Side-chain substitutions in a minibinder for dephospho-CoA kinase

The target is dephospho-CoA kinase from Pseudomonadota.

Target sequence: MFTVGLTGGIGSGKSTVADCFTALGVPVIDTDVIARELTAPARGTPPDARPAGGLGAAPGGAALNAIRATFGEAVMQADGTLDRAALRRRIFADHAARHQLEAILHPRIRQVVGQTLATLTAPYALIVIPLLVQRQDHPQGAGRGCKADKSATTTHRPEGERLAAYPLRVETSGYQDVLNRVLVVDCPEEAQIARVMARNGLTHAEIKAILAAQAGRAERLAVADDIIVNTASLEALRAEVAALHQRYLALAAAPSP

Starting binder sequence: SDEEIARIREYMLILTRLFERLIHRQFDRMARTGDPDDPEDNEFLDYVFDLFWFHKGEWDRRQ

Predicted starting complex, target first:
Amino acid sequence: MFTVGLTGGIGSGKSTVADCFTALGVPVIDTDVIARELTAPARGTPPDARPAGGLGAAPGGAALNAIRATFGEAVMQADGTLDRAALRRRIFADHAARHQLEAILHPRIRQVVGQTLATLTAPYALIVIPLLVQRQDHPQGAGRGCKADKSATTTHRPEGERLAAYPLRVETSGYQDVLNRVLVVDCPEEAQIARVMARNGLTHAEIKAILAAQAGRAERLAVADDIIVNTASLEALRAEVAALHQRYLALAAAPSP
Amino acid sequence: SDEEIARIREYMLILTRLFERLIHRQFDRMARTGDPDDPEDNEFLDYVFDLFWFHKGEWDRRQ
């Protein structure tokens, strides 16, 4: 299966782009939706009594049980569903708890992506991965000391410098064996600010601090195979998606090396 | 220089405190809207959680 990873910065409009691909009949696999389903109870459809291979393929199965086992009943509601607010507060209060949750979810999300791809007959699929490109500033121990001693004598202004002294690379979260191309949604900074202000009630200055502190626009564009610019015109966006769709159909039809 | 290192350290603390305030504000917003699993709210939290823990880690390492 030919696969295109879709990512972009906060407020870039990734879901609008994904909807445009869906309207063209492209299967879209959303990793956030999978995460929600892995932690939800089963709904109305009799599930296979056995989780698929012991992994979190069935909604509301192994992942929810692992969360209960790890975090206890404090993150569970009386009806056996996840108390998502309690879980969020728990992982905010304790970074190790956040790592434990990620260790439960990320491998299961990747497994569901792979299983879903195996069932598809479409020419290609879109995989939405919001945090595909991240700073590699603190891999375990290995990235921690990225010149904290000698390079720290270089006089960089805190706000004026990218954290360019830290290696930046595509952090695929284990998707390197799955993705054939990376599509980045880009948009003007003021459009990102406007969307986040309207959605989250933050000030212009607060959002600029967020944008300046995360992996920069240039870093995302540098790792993109393709770029789609979301200027807030839905008509223009549909035209760009239609052109990309034809390109991806052609790439999916090409013989593999 | 020691002075430039001190400025970087202070900047990491300022950002850590900012992102902590933004996270608490987002929790309050999500409590008001009644959808505790809204994908856009969770994406925003994930971005700010990463920023908070990165800058707090840099601050702690520089003590």

All structures and binding outcomes here are predicted by computer, not measured.

The first variant carries D37P, and its modelled interface is about as good as that of the starting binder, our initial template. In a binder loop, D37 lies against target R36 and forms a salt bridge with target R84. Proline loses the bridge and only grazes R36. The binder also shifts, so new contacts elsewhere may offset the loss. The template keeps D37.

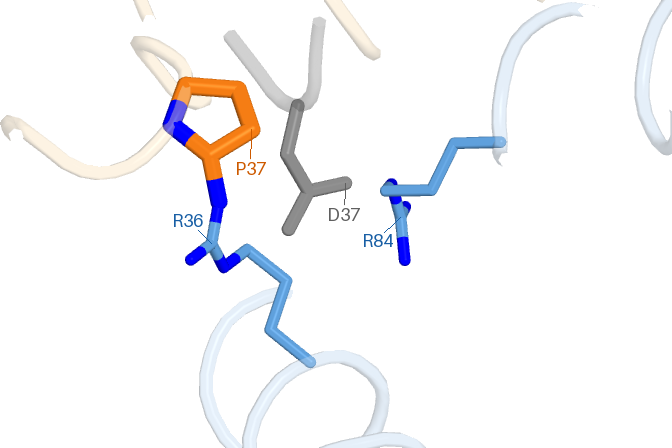
D37P beside target R36 and R84, with the old side chain gray, the new one orange and target residues blue. The close-ups each come from a single predicted structure, whose polar contacts are dashed; only those that persist from model to model count as bonds in the text.

The pair S1Y/W53L is predicted to destabilize the complex and is dropped. Neither residue at binder position 1 makes a steady contact. In helix 2, W53 rests against target D94 and H95, whereas leucine meets target R98 in a shifted pose. Losing the broad indole ring is the likelier cause, though the substitutions are not tested separately.

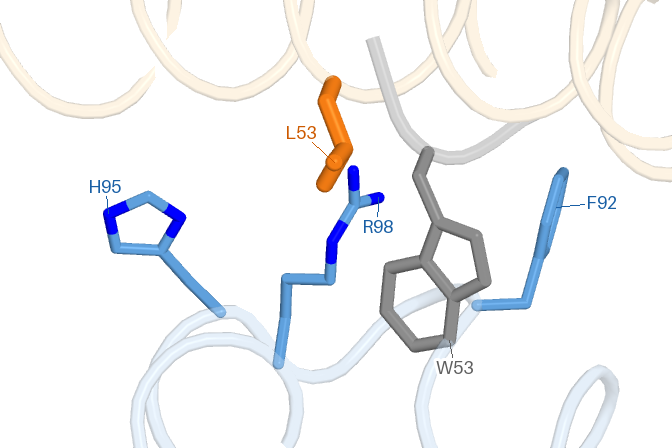
W53L near target F92, H95 and R98, with the old binder superimposed on the new pose.

With F27E in helix 1, the modelled interface improves. Phenylalanine lies against target R88, R89 and F92; glutamate touches target A85 and forms a salt bridge with R89. The binder also repositions, bringing its Y11 against target A209 and A212. Both earlier variants shift too, without benefit, so the charge pairing is the more plausible explanation. This variant becomes the template.

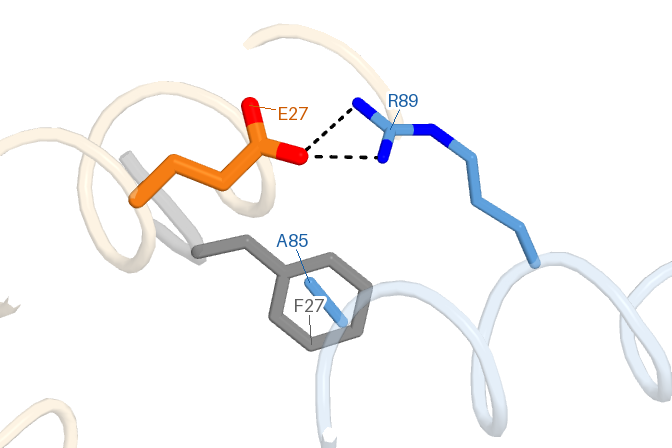
F27E with target A85 and R89.

Y47R/F52R leaves predicted stability about the same, and the template stands. Both helix 2 arginines keep the partners of the rings they replace: target I10 and L131 for position 47, and target F92 for position 52. Arginine's long aliphatic stem may supply similar packing.

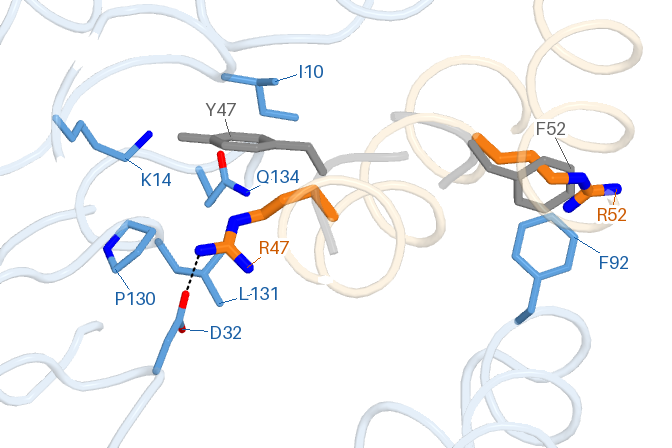
Y47R/F52R among target I10, K14, F92 and L131.

The modelled interface deteriorates with L45R, which is not kept. In helix 2, L45 lies along target R88. Arginine preserves that contact but brings two positive charges together, and binder N42 loses its hydrogen bond to R88. Repulsion probably accounts for the result.

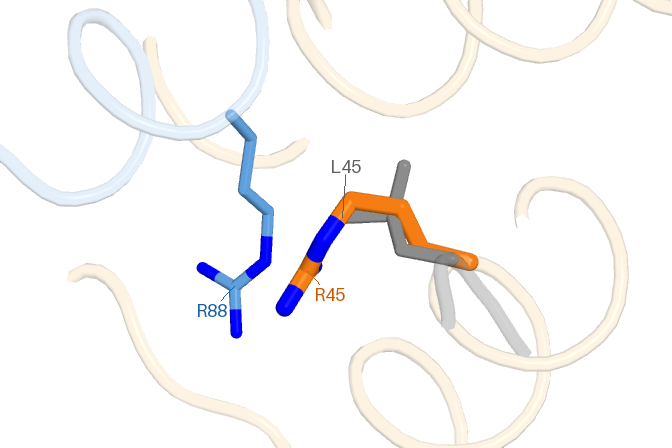
L45R beside target R88.

I23K is predicted to destabilize the complex severely. In the template, this helix 1 isoleucine nestles against target A85, R88 and R89; with lysine, the binder cannot be placed reliably at all. There are thus no new contacts to interpret, but a positive charge beside two arginines is likely to be costly. I23 stays.

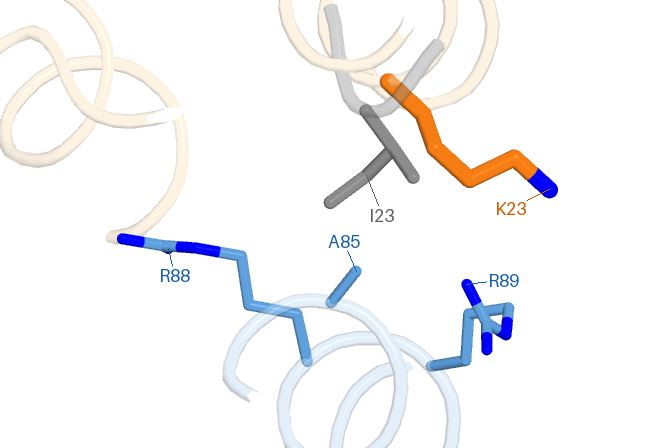
I23K with target A85, R88 and R89.

L51W makes little difference to the modelled interface and is not adopted. Leucine in helix 2 contacts target I210 and A213, while tryptophan reaches target R135, A213, Q214 and A215. The wider reach may be cancelled by losses elsewhere, including the salt bridge from binder D46 to target R88.

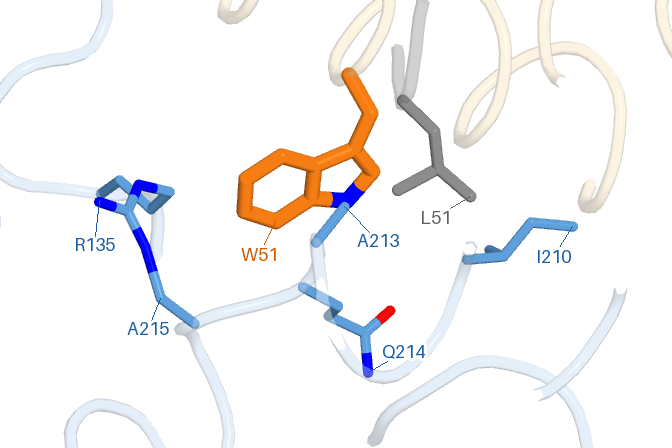
L51W among target R135, I210, A213, Q214 and A215.

Together, E40D/F52W are predicted to stabilize the complex, and both enter the template. The shorter acid at helix 2 position 40 retains the salt bridge to target R199 and adds a hydrogen bond to target N200. Binder W52 sits against target F92, as phenylalanine does, but offers a larger ring. Either substitution, or both, could be responsible.

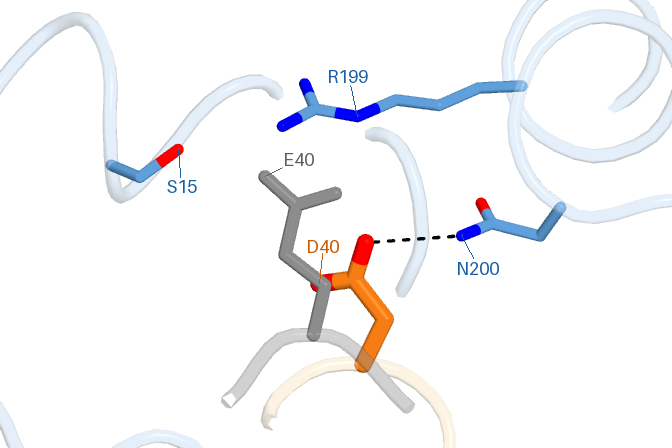
E40D with target S15, R199 and N200.

When D50W is introduced, the modelled interface deteriorates. From helix 2, D50 forms salt bridges with target R98 and R169 and touches target Q134. Tryptophan merely brushes target R98, E102 and L132, suggesting that its bulk finds no snug fit in this largely polar patch. The aspartate is retained.

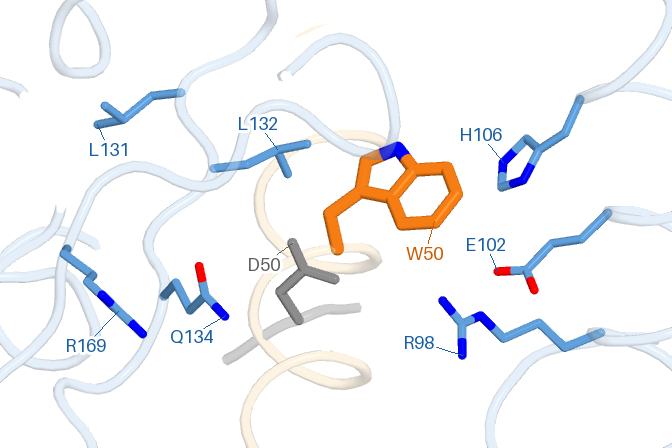
D50W near target R98, E102, L132, Q134 and R169.

The loop substitution P36Y is predicted to destabilize the complex, so the template is unchanged. Proline rests on target R84, whereas tyrosine finds no lasting partner. Besides making that contact, proline's constrained backbone may help hold the loop in shape.

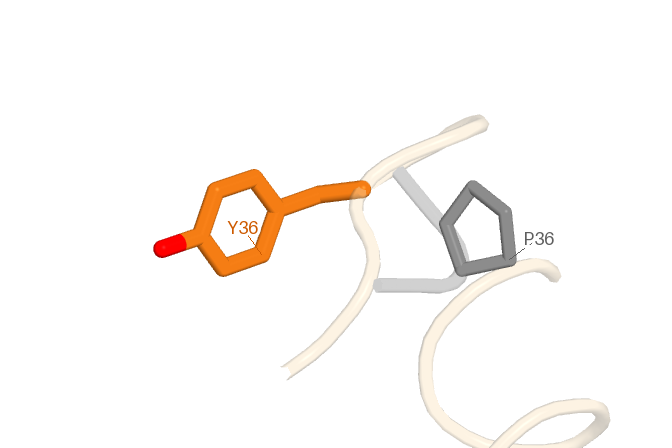
P36Y, with the old binder superimposed on the new pose and no target residue near enough to draw.

F49I improves the modelled interface and is carried forward. In helix 2, phenylalanine contacts target R88, I91, F92 and R98; isoleucine keeps all but R98. Elsewhere, binder T16 gains contact with target F92, and binder F54 with target R135. A compact, branched side chain may fit this patch more easily, though the contacts do not establish that.

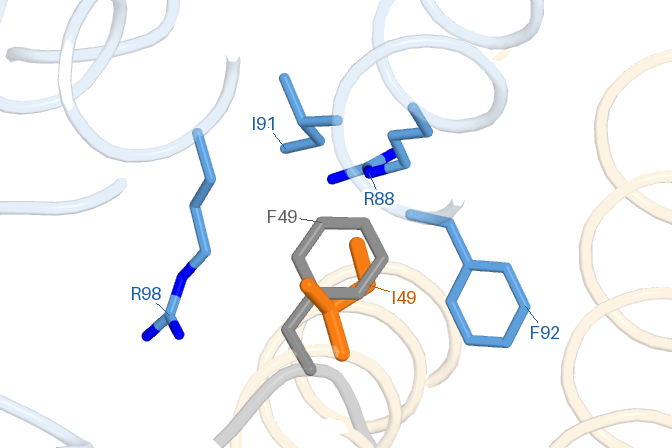
F49I with target R88, I91, F92 and R98.

Predicted stability is essentially unchanged by F44L. The helix 2 phenylalanine sits among target I10, V196, N200 and L202, and leucine reaches all except V196. A smaller hydrophobic residue appears adequate but offers no advantage, and F44 remains.

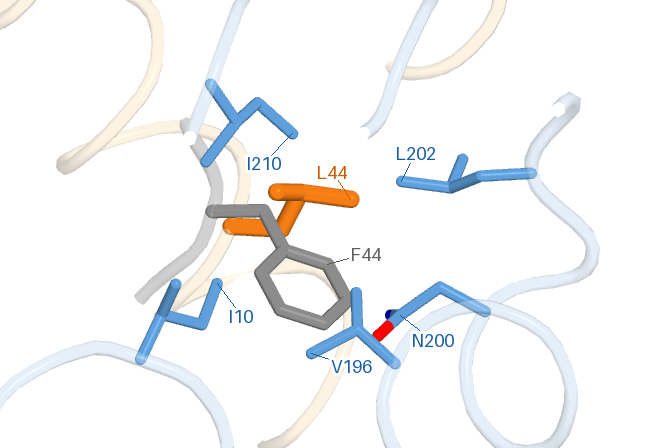
F44L among target I10, V196, N200 and L202.

The L51A variant is predicted to stabilize the complex and becomes the template. Alanine only skims target I210 and A213, which leucine contacts fully. However, binder H55 gains a hydrogen bond to the backbone of target A209, and binder Y47 gains one to target K14. Removing leucine may let these neighbours settle. Since tryptophan is tolerated here on an earlier template, simple crowding is an incomplete explanation.

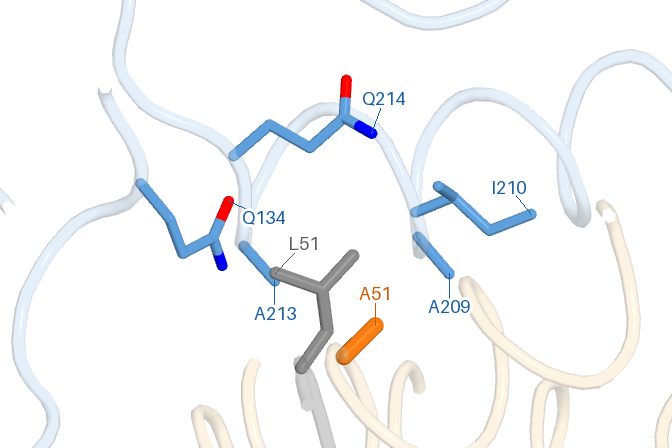
L51A near target A209, I210 and A213.

With L18H in helix 1, the modelled interface deteriorates, and leucine is kept. Both side chains touch target L202 and E206, so the contacts do not explain the difference. The more polar histidine may be a poorer partner for the target leucine.

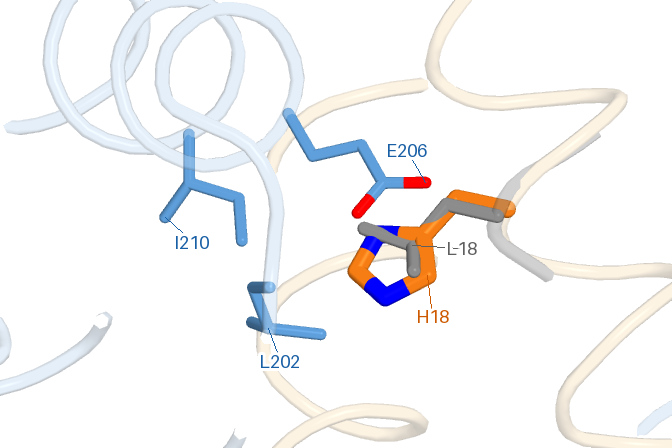
L18H with target L202, E206 and I210.

A51S leaves the modelled interface about level with the template. Serine replaces alanine's glancing contacts at target A209, I210 and A213 with a hydrogen bond to target Q134. That bond may only repay the cost of stripping water from the hydroxyl. Alanine stays.

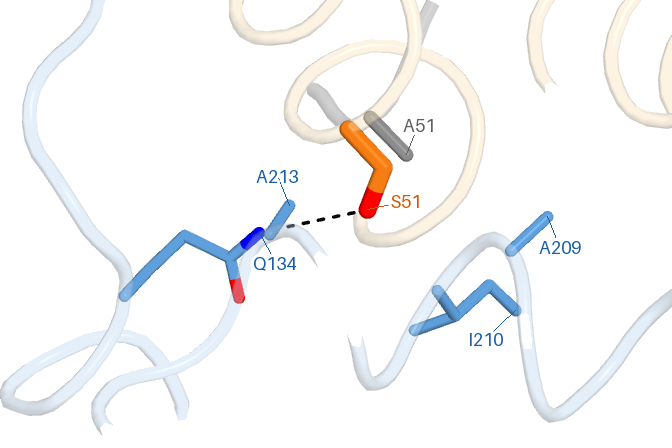
A51S near target Q134, A209, I210 and A213.

L15K is predicted to destabilize the complex greatly and is discarded. In helix 1, leucine presses against target A209, which lysine scarcely reaches. The binder shifts, its Y11 leaving target A209 and A212 and its I14 leaving target A205. A charge on this nonpolar surface seems to unseat the neighbouring stretch of helix.

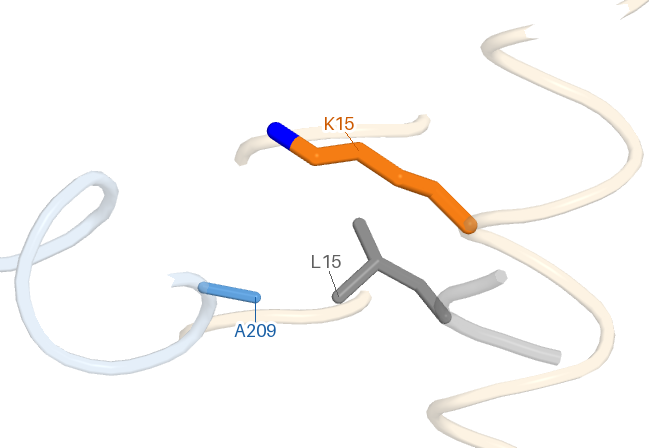
L15K beside target A209, with the old binder superimposed on the new pose.

The modelled interface holds steady with D50Q, which is not adopted. Aspartate's salt bridge to target R98 and hydrogen bond to target Q134 give way to a hydrogen bond with the backbone of target A213. Read alongside D50W, this suggests that the position suits a modestly sized polar residue but need not be charged.

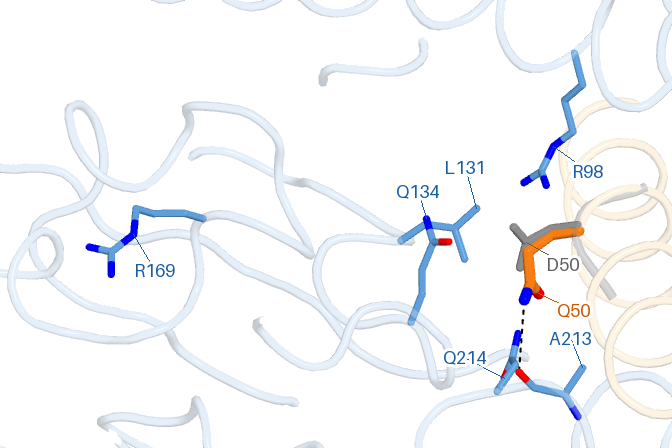
D50Q with target R98, Q134 and A213.

F54Y has no appreciable effect on predicted stability, and the template keeps F54. Either ring in helix 2 lies against target R135 and A213, and the added hydroxyl finds no new partner.

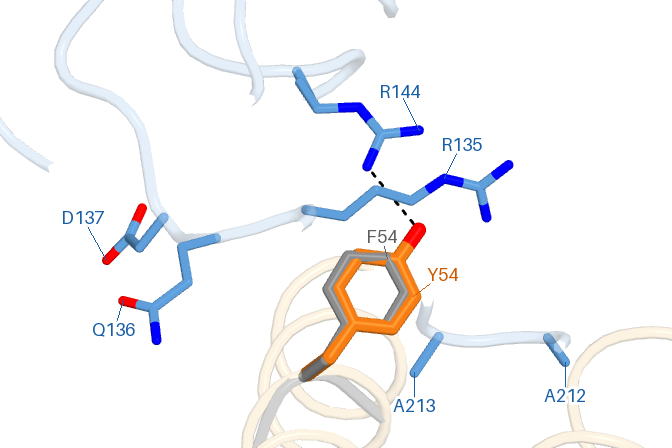
F54Y near target R135 and A213.

The best design overall carries F27E/E40D/F49I/L51A/F52W. Its interface is modelled with confidence and is greatly improved over that of the starting binder.

Final binder sequence: SDEEIARIREYMLILTRLFERLIHRQEDRMARTGDPDDPDDNEFLDYVIDAWWFHKGEWDRRQ

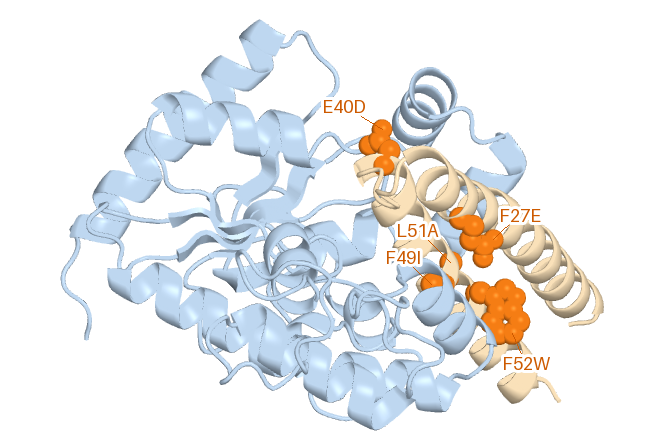
The final complex, with the target pale blue, the binder pale orange and side chains that differ from the start as orange spheres.

The predictions favor a binder that meets the target's R84, R88 and R89 with acids and nonpolar packing. Binder E20, E27, D37 and D46 supply salt bridges, although the one from D37 appears dispensable, while I23 and L45 lie along the arginines. Beside them, target I91 and F92 are covered by binder I49, W52 and W53, with isoleucine preferred to phenylalanine at 49.

Along the target's stretch from L202 to A213, the predictions favor hydrophobic side chains, supplied by binder Y11, I14, L15, L18 and F44. A small residue, alanine or serine, does best at binder position 51, and hydrogen-bonding side chains suit positions 40 and 50. The changes to avoid in the binder are positive charge at 45 and especially at 15 or 23, histidine at 18, tryptophan at 50 and tyrosine in place of the loop proline at 36.